# A minibinder for a diatom BolA-like protein

Target, a BolA-like protein from Bacillariophyta: MSEVADQVKQVCETNFAPVEFVECIDESDGCGAKLRLTIASDVFDKVPLIQRHRKVQKILNEAGLGMDQIHAITIKAWTIEQYRKKQAA

Starting binder, 67 residues: MKEELKKELRRIMEQPDYKERLMAFMRENFGEHANVMKNVLDAYDREELLEYAEGFIDEYFRKYKGQ

The two are predicted to dock like this:
């Protein structure tokens, strides 16, 4: 169980509400050093991908979950429409 | 300038090894500002990576070149 991954998930659920989907997977041995984050939210509607990522990183930094704790994080920031399209494929 | 960089970017993205070339192109032209790209290379398909990179170029010129 990764405490950092749970914290990332919770912070994103709060800050990008309403969310269709949030998942944060710890790809390290539970130490939280390498994460994969997926967020599907209408907050990203009409927001260019780079700005979605900057917003996610800013929110994590403000919550104390920045690069000092997380060595690598892969972020997938989708609108709900994009997320549903990718699941239907 | 900005449009010339976007043209070269589109050419790079048409190649089979576009991920490696994209990272090299971005670091060569934007230095350490381009390090954010390593977090997205495996997350997005070709069209999405192109969108992300074009957005980066637009943001860079707006922020640092007054465009």
């Amino acid at each position: 169980m990764s405490e950092v991954a749970d914290q990332v998930k919770q912070v994103c659920e709060t800050n990008f509400a309403p969310v269709e989907f949030v998942e944060c997977i710890d790809e390290s041995d539970g130490c939280g050093a390498k994460l994969r984050l997926t967020i599907a939210s209408d907050v990203f509607d009409k927001v260019p991908l780079i700005q979605r990522h900057r917003k996610v990183q800013k929110i994590l930094n403000e919550a104390g979950l920045g690069m000092d704790q997380i060595h690598a994080i892969t972020i997938k920031a989708w609108t709900i429409e994009q997320y549903r399209k990718k699941q239907a494929a | 300038m900005k449009e010339e960089l976007k043209k070269e970017l589109r050419r790079i993205m048409e190649q089979p090894d576009y991920k490696e070339r994209l990272m090299a192109f971005m670091r060569e032209n934007f230095g350490e500002h381009a390090n954010v790209m390593k977090n997205v290379l495996d997350a997005y398909d070709r069209e999405e990576l192109l969108e992300y990179a074009e957005g980066f170029i637009d943001e860079y010129f707006r922020k640092y070149k007054g465009q």

The site had a helical side, where hydrophobic target L49 and I50 lay beside polar target Q51, H53 and R54, and a strand side that included target I73 through W78. In the starting binder, helix 4 laid Y52 and F56 against the helical side, while E48 and E59 formed salt bridges with target K86 and R54, respectively. Binder A43, on helix 3, touched target K76, and binder Y44, in the following loop, spanned both sides.

All structures and binding effects described here were computed, not measured. Each variant was built on the working design, the best one up to that point. Residues belong to the binder unless marked as the target's.

## Helices 3 and 4 across the site

With E51Q/G55L introduced, the predicted affinity for the target fell. On helix 4, E51 had only grazed target P48 and L49, and G55 had grazed target I50. The variant could not be placed reliably on the target, so contacts could not explain the loss or assign it to either change.

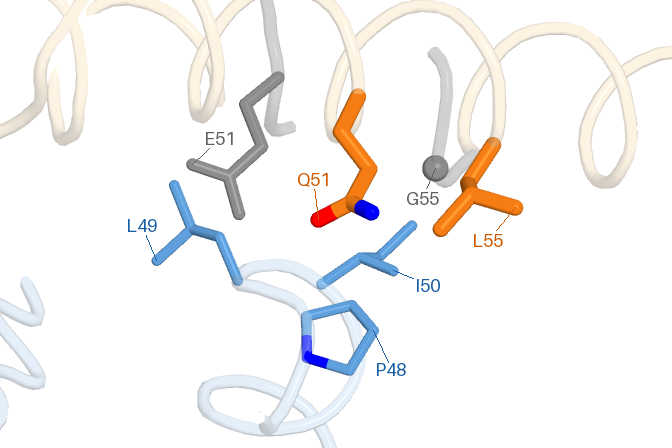
E51Q/G55L near target P48, L49 and I50, with old side chains in gray, new ones in orange and target residues in blue. The close-ups each come from a single predicted structure, whose polar contacts are dashed; the text goes by what most predictions agree on, which may be fewer bonds.

In the computational screen, V36I was predicted to leave binding about unchanged. V36, on helix 3, had no steady partner, whereas the larger isoleucine reached target R54. That contact brought no evident benefit, and valine stayed.

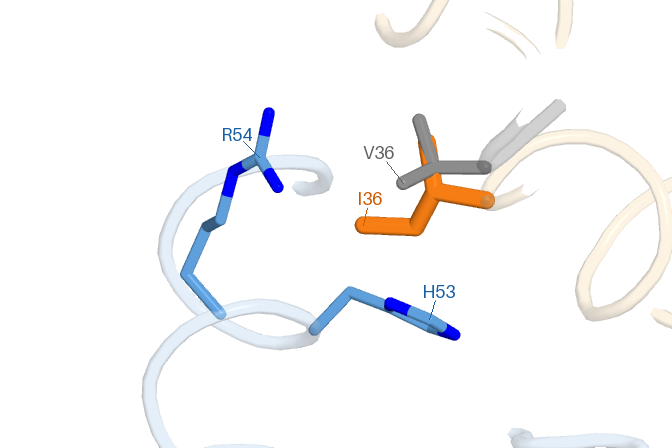
V36I beside target H53 and R54.

Relative to the working design, A43I did not appreciably alter the modelled association. Isoleucine kept alanine's contact with target K76 and added target T74, but Y44 lost its hydrogen bond to the backbone of target A77. The gain and loss may have cancelled, and the change was not kept.

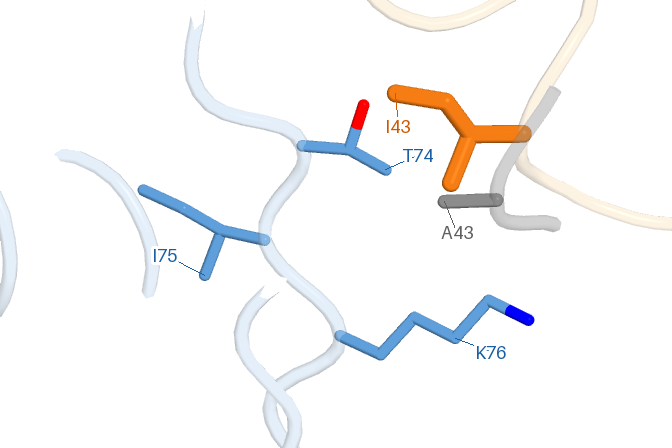
A43I beside target T74, I75 and K76.

F56I/E59R was annotated as reducing predicted affinity. On helix 4, F56 had covered target I50, while E59 had hydrogen-bonded to target Q51 and paired with target R54. No dependable bound arrangement emerged for the variant. Repulsion between the arginines was a plausible cause, but it could not be separated from the loss of the aromatic ring.

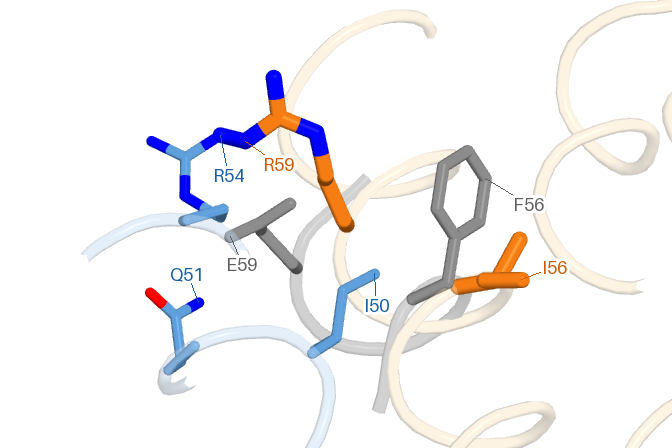
F56I/E59R with target I50, Q51 and R54.

## Around target H53 and the neighboring strand

With N39Q introduced, the predicted affinity rose sharply. N39, on helix 3, had only skimmed target I73, T74 and I75. Glutamine hydrogen-bonded to target H53 and Q57 and packed against target H53, I73 and I75, while its backbone bonded to that of target I75. One extra methylene apparently let the amide reach the target helix while the main chain engaged the strand.

Nearby, V36 gained packing and Y52 a hydrogen bond with target H53, while Y44 lost its contacts with that histidine and its bond to target I75. This variant became the working design.

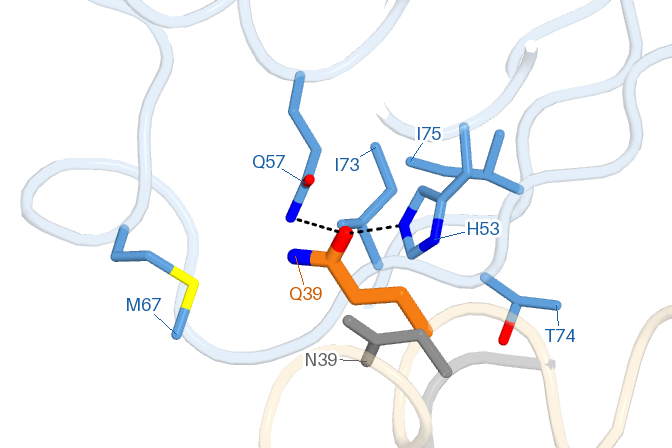
N39Q among target H53, Q57, I73, T74 and I75.

A43G/Y52F was predicted to strengthen binding. Glycine gave up alanine's packing against target K76, only brushing it and target R36 and T74. On helix 4, phenylalanine retained tyrosine's contacts with target L49, I50 and H53 but lacked the hydroxyl that had bonded to the histidine. E48 traded packing on target W78 for a hydrogen bond, while Y44 left target W78 and V40 eased off target H53.

Less bulk against the strand and a less polar ring on the hydrophobic patch could each have helped. Neither was tested alone, and both were carried forward.

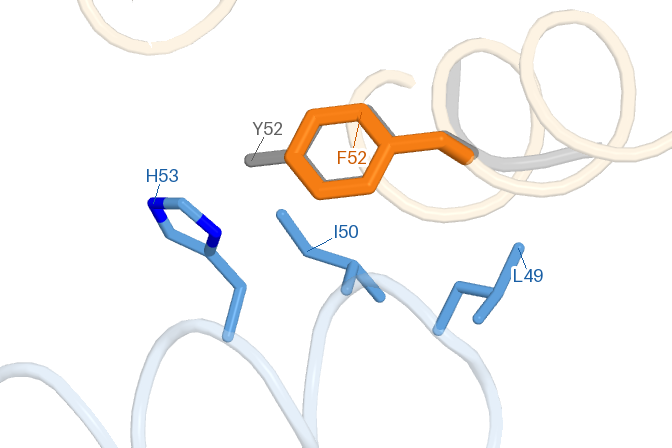
Y52F against target L49, I50 and H53.

Relative to this new working design, V36I weakened the modelled association. Valine now rested on target H53, whereas isoleucine lay against target I50 and R54. Q39 lost its packing on target H53 as V40 and Y44 gained contact there. A change that had been neutral earlier may have become disruptive once the surrounding residues had changed.

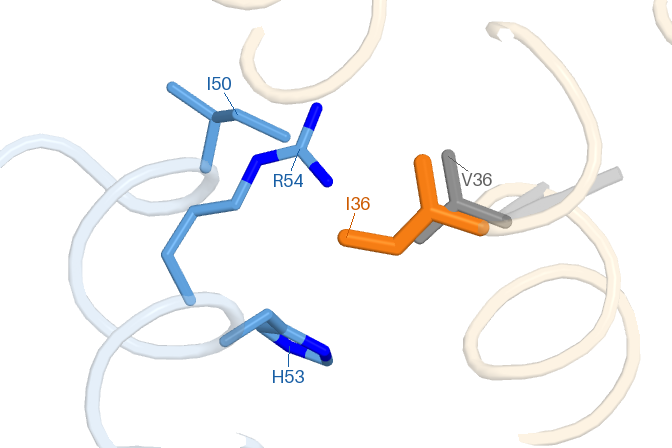
V36I with target I50, H53 and R54.

## Helix 4 and the turn from helix 3

The computed annotation for G55Q was affinity-neutral. Where glycine had hardly met target I50, glutamine packed against target P48 and I50 and hydrogen-bonded to the backbone of target L49 and I50. However, Y44, E48 and E51 all lost contacts with target L49. The glutamine seemed to replace existing interactions, and it was not adopted.

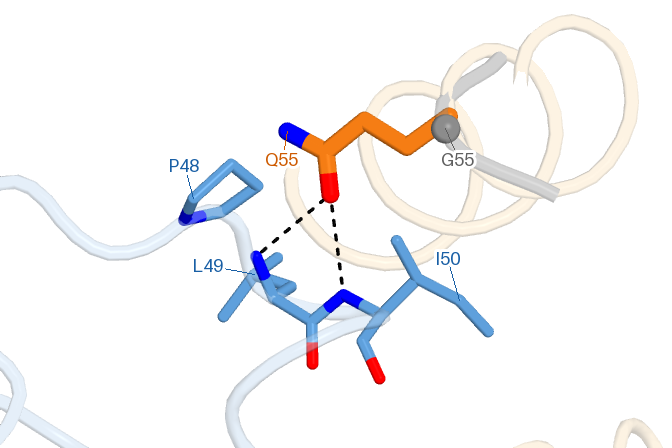
G55Q beside target P48, L49 and I50.

With G43L introduced, the expected affinity dropped. Leucine packed on target K76, which glycine had only brushed, and Y44 and E48 regained packing on target W78. Meanwhile Y44 lost target K76, and Q39 lost both its contact with target I73 and its backbone bond to target I75. Bulk here, tolerated before N39Q, probably now held helix 3 away from the strand.

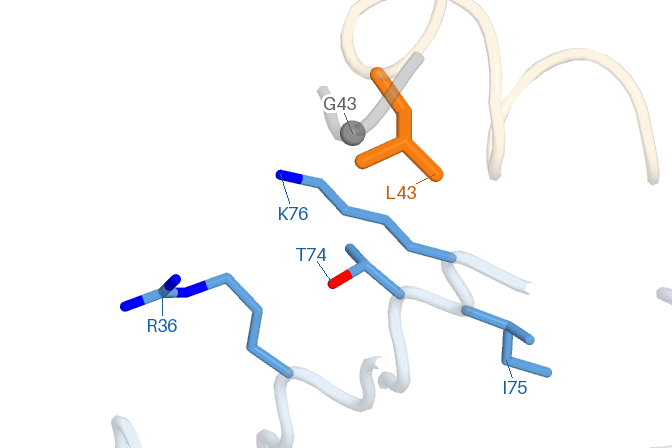
G43L near target R36, T74, I75 and K76.

In the screen, K7A/G55Q was predicted to leave binding much as it was. Position 7, on helix 1, had no lasting target contact as lysine or alanine. Q55 again bonded to the backbone of target L49 and I50, while the same neighbors lost their hold on target L49. The resemblance to G55Q alone suggested that K7 mattered little, and neither change was kept.

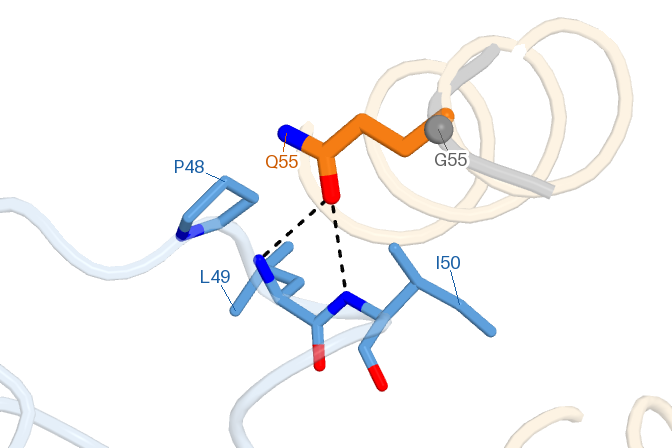
G55Q with target P48, L49 and I50.

Compared with the working design, Y44V weakened the predicted association. The loop tyrosine had packed against target L49 and K76 and hydrogen-bonded to the backbone of target A77, whereas valine reached only target W78. D45 also lost its salt bridge to target K86, and V36 and Q39 shifted their packing away from target H53. A short side chain without a hydroxyl presumably could not span the site.

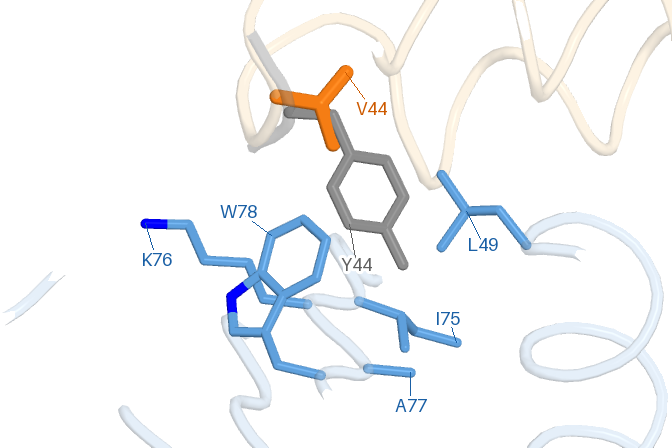
Y44V among target L49, K76, A77 and W78.

G43A/F61Y was annotated as lowering the computed affinity. Alanine restored packing on target K76, while position 61, on helix 4, made no steady target contact with either ring. The result fitted a preference for glycine at 43 in this design, although an indirect effect of F61Y could not be excluded.

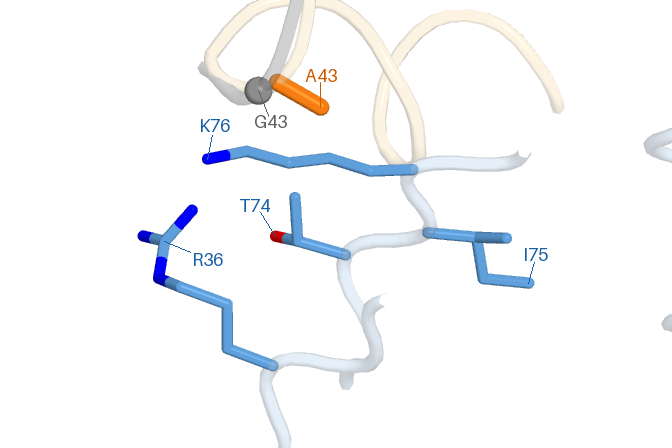
G43A near target R36, T74, I75 and K76.

## Helix 2, away from the site

With Y18F introduced, the predicted affinity held steady. Neither residue made lasting contact with the target, so the hydroxyl probably had no part in the interface. The working design kept tyrosine.

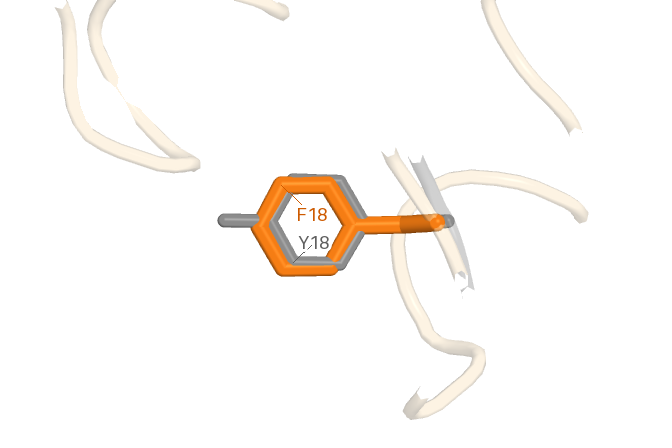
Y18F, with no target residue close enough to be drawn.

## The contact faces of helices 3 and 4

Q39F/G55F was predicted to weaken binding severely. Q39 had been hydrogen-bonded to target H53 and the backbone of target I75, while G55 lay lightly against target I50. The variant had no trustworthy placement on the target. Phenylalanine cannot replace an amide's hydrogen bonds, and either ring might have crowded the interface, but their separate effects remained unknown.

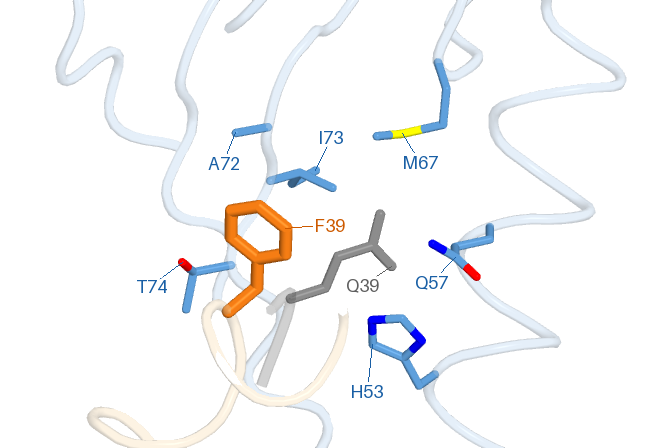
Q39F near target H53, Q57, I73 and T74.

Relative to the working design, V40A strengthened the modelled association. On helix 3, valine had made only glancing contact with target H53 and I75, and alanine merely brushed target H53. The larger differences lay nearby: V36 moved from target H53 to target I50 and R54, Q39 shifted its packing from target H53 to target I75, and E48 left target L49.

The smaller residue may have let helix 3 settle more comfortably. Similar shifts had accompanied Y44V, however, so these contacts alone did not explain the gain. V40A joined the working design.

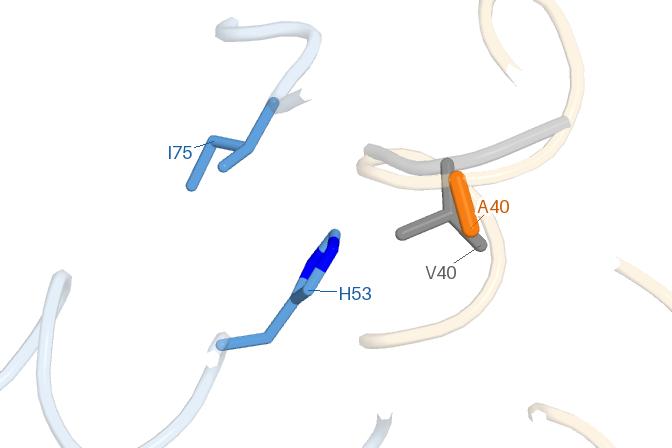
V40A beside target H53 and I75.

## Helix 4 at target I50, Q51 and R54

The computed annotation for F56Y/E59L was strongly affinity-reducing. Tyrosine preserved the ring's packing on target I50. Leucine touched target R54 but could form neither glutamate's salt bridge to it nor the hydrogen bond to target Q51, and V36 also lost target R54. The missing carboxylate was the likelier cause, though the added hydroxyl may have contributed.

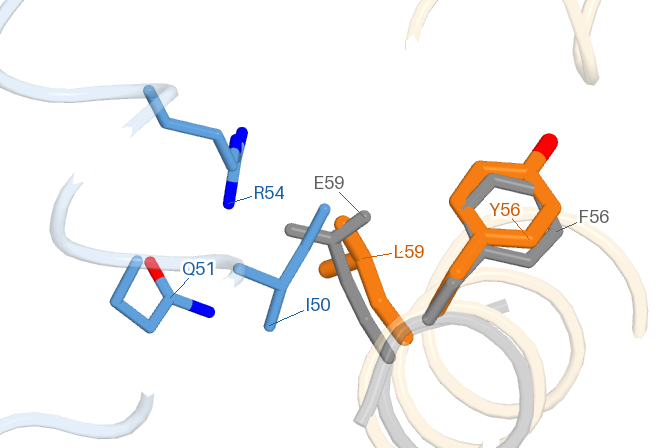
F56Y/E59L with target I50, Q51 and R54.

With E59K introduced, the predicted affinity fell. Lysine gave up both polar interactions and put a positive charge close to target R54. V36 also lost its packing on target I50 and R54, as did Q39 on target I75. This single change supported the inference that position 59 needed an acidic side chain, and glutamate stayed.

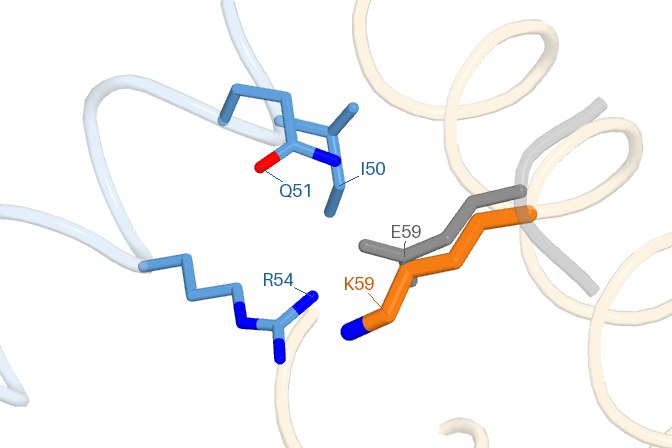
E59K beside target I50, Q51 and R54.

## The whole interface

The best design carried N39Q/V40A/A43G/Y52F. It was predicted to bind far better than the starting binder, with a confidently modelled interface.

Final sequence: MKEELKKELRRIMEQPDYKERLMAFMRENFGEHANVMKQALDGYDREELLEFAEGFIDEYFRKYKGQ

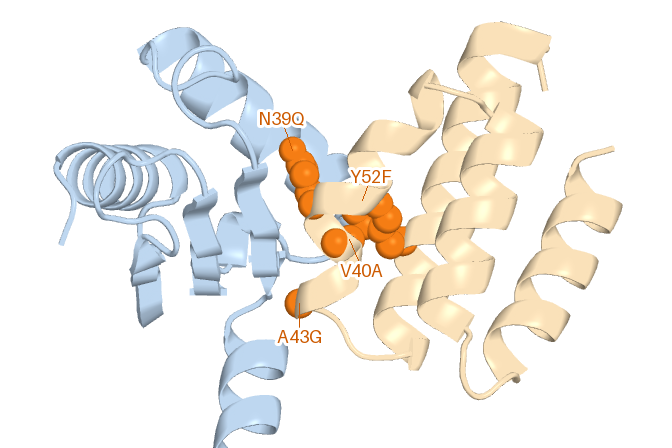
The final complex, with the target in pale blue, the binder in pale orange and side chains that differ from the start as orange spheres.

The predictions favored a binder that engaged both sides of the site. Glutamine at 39 linked target H53 and Q57 to the strand at target I75, and tyrosine at 44 reached from target L49 and H53 to the backbone of target I75 and A77. Small residues suited the positions between them, with alanine at 40 and, less directly shown, glycine at 43.

On the helical side, the favored design covered target L49 and I50 with hydrophobic V36, F52 and F56, and offered glutamate at 59 to target Q51 and R54. D45 and E48 paired with target K86, though neither was varied, and E51 bonded to the backbone of target L49.

The predictions argued against a positive charge at 59, valine in place of Y44 and, in the later designs, extra bulk at 36 or 43. Large hydrophobic residues at 55 appeared only in unfavorable pairs, while glutamine there added contacts of its own without improving predicted binding.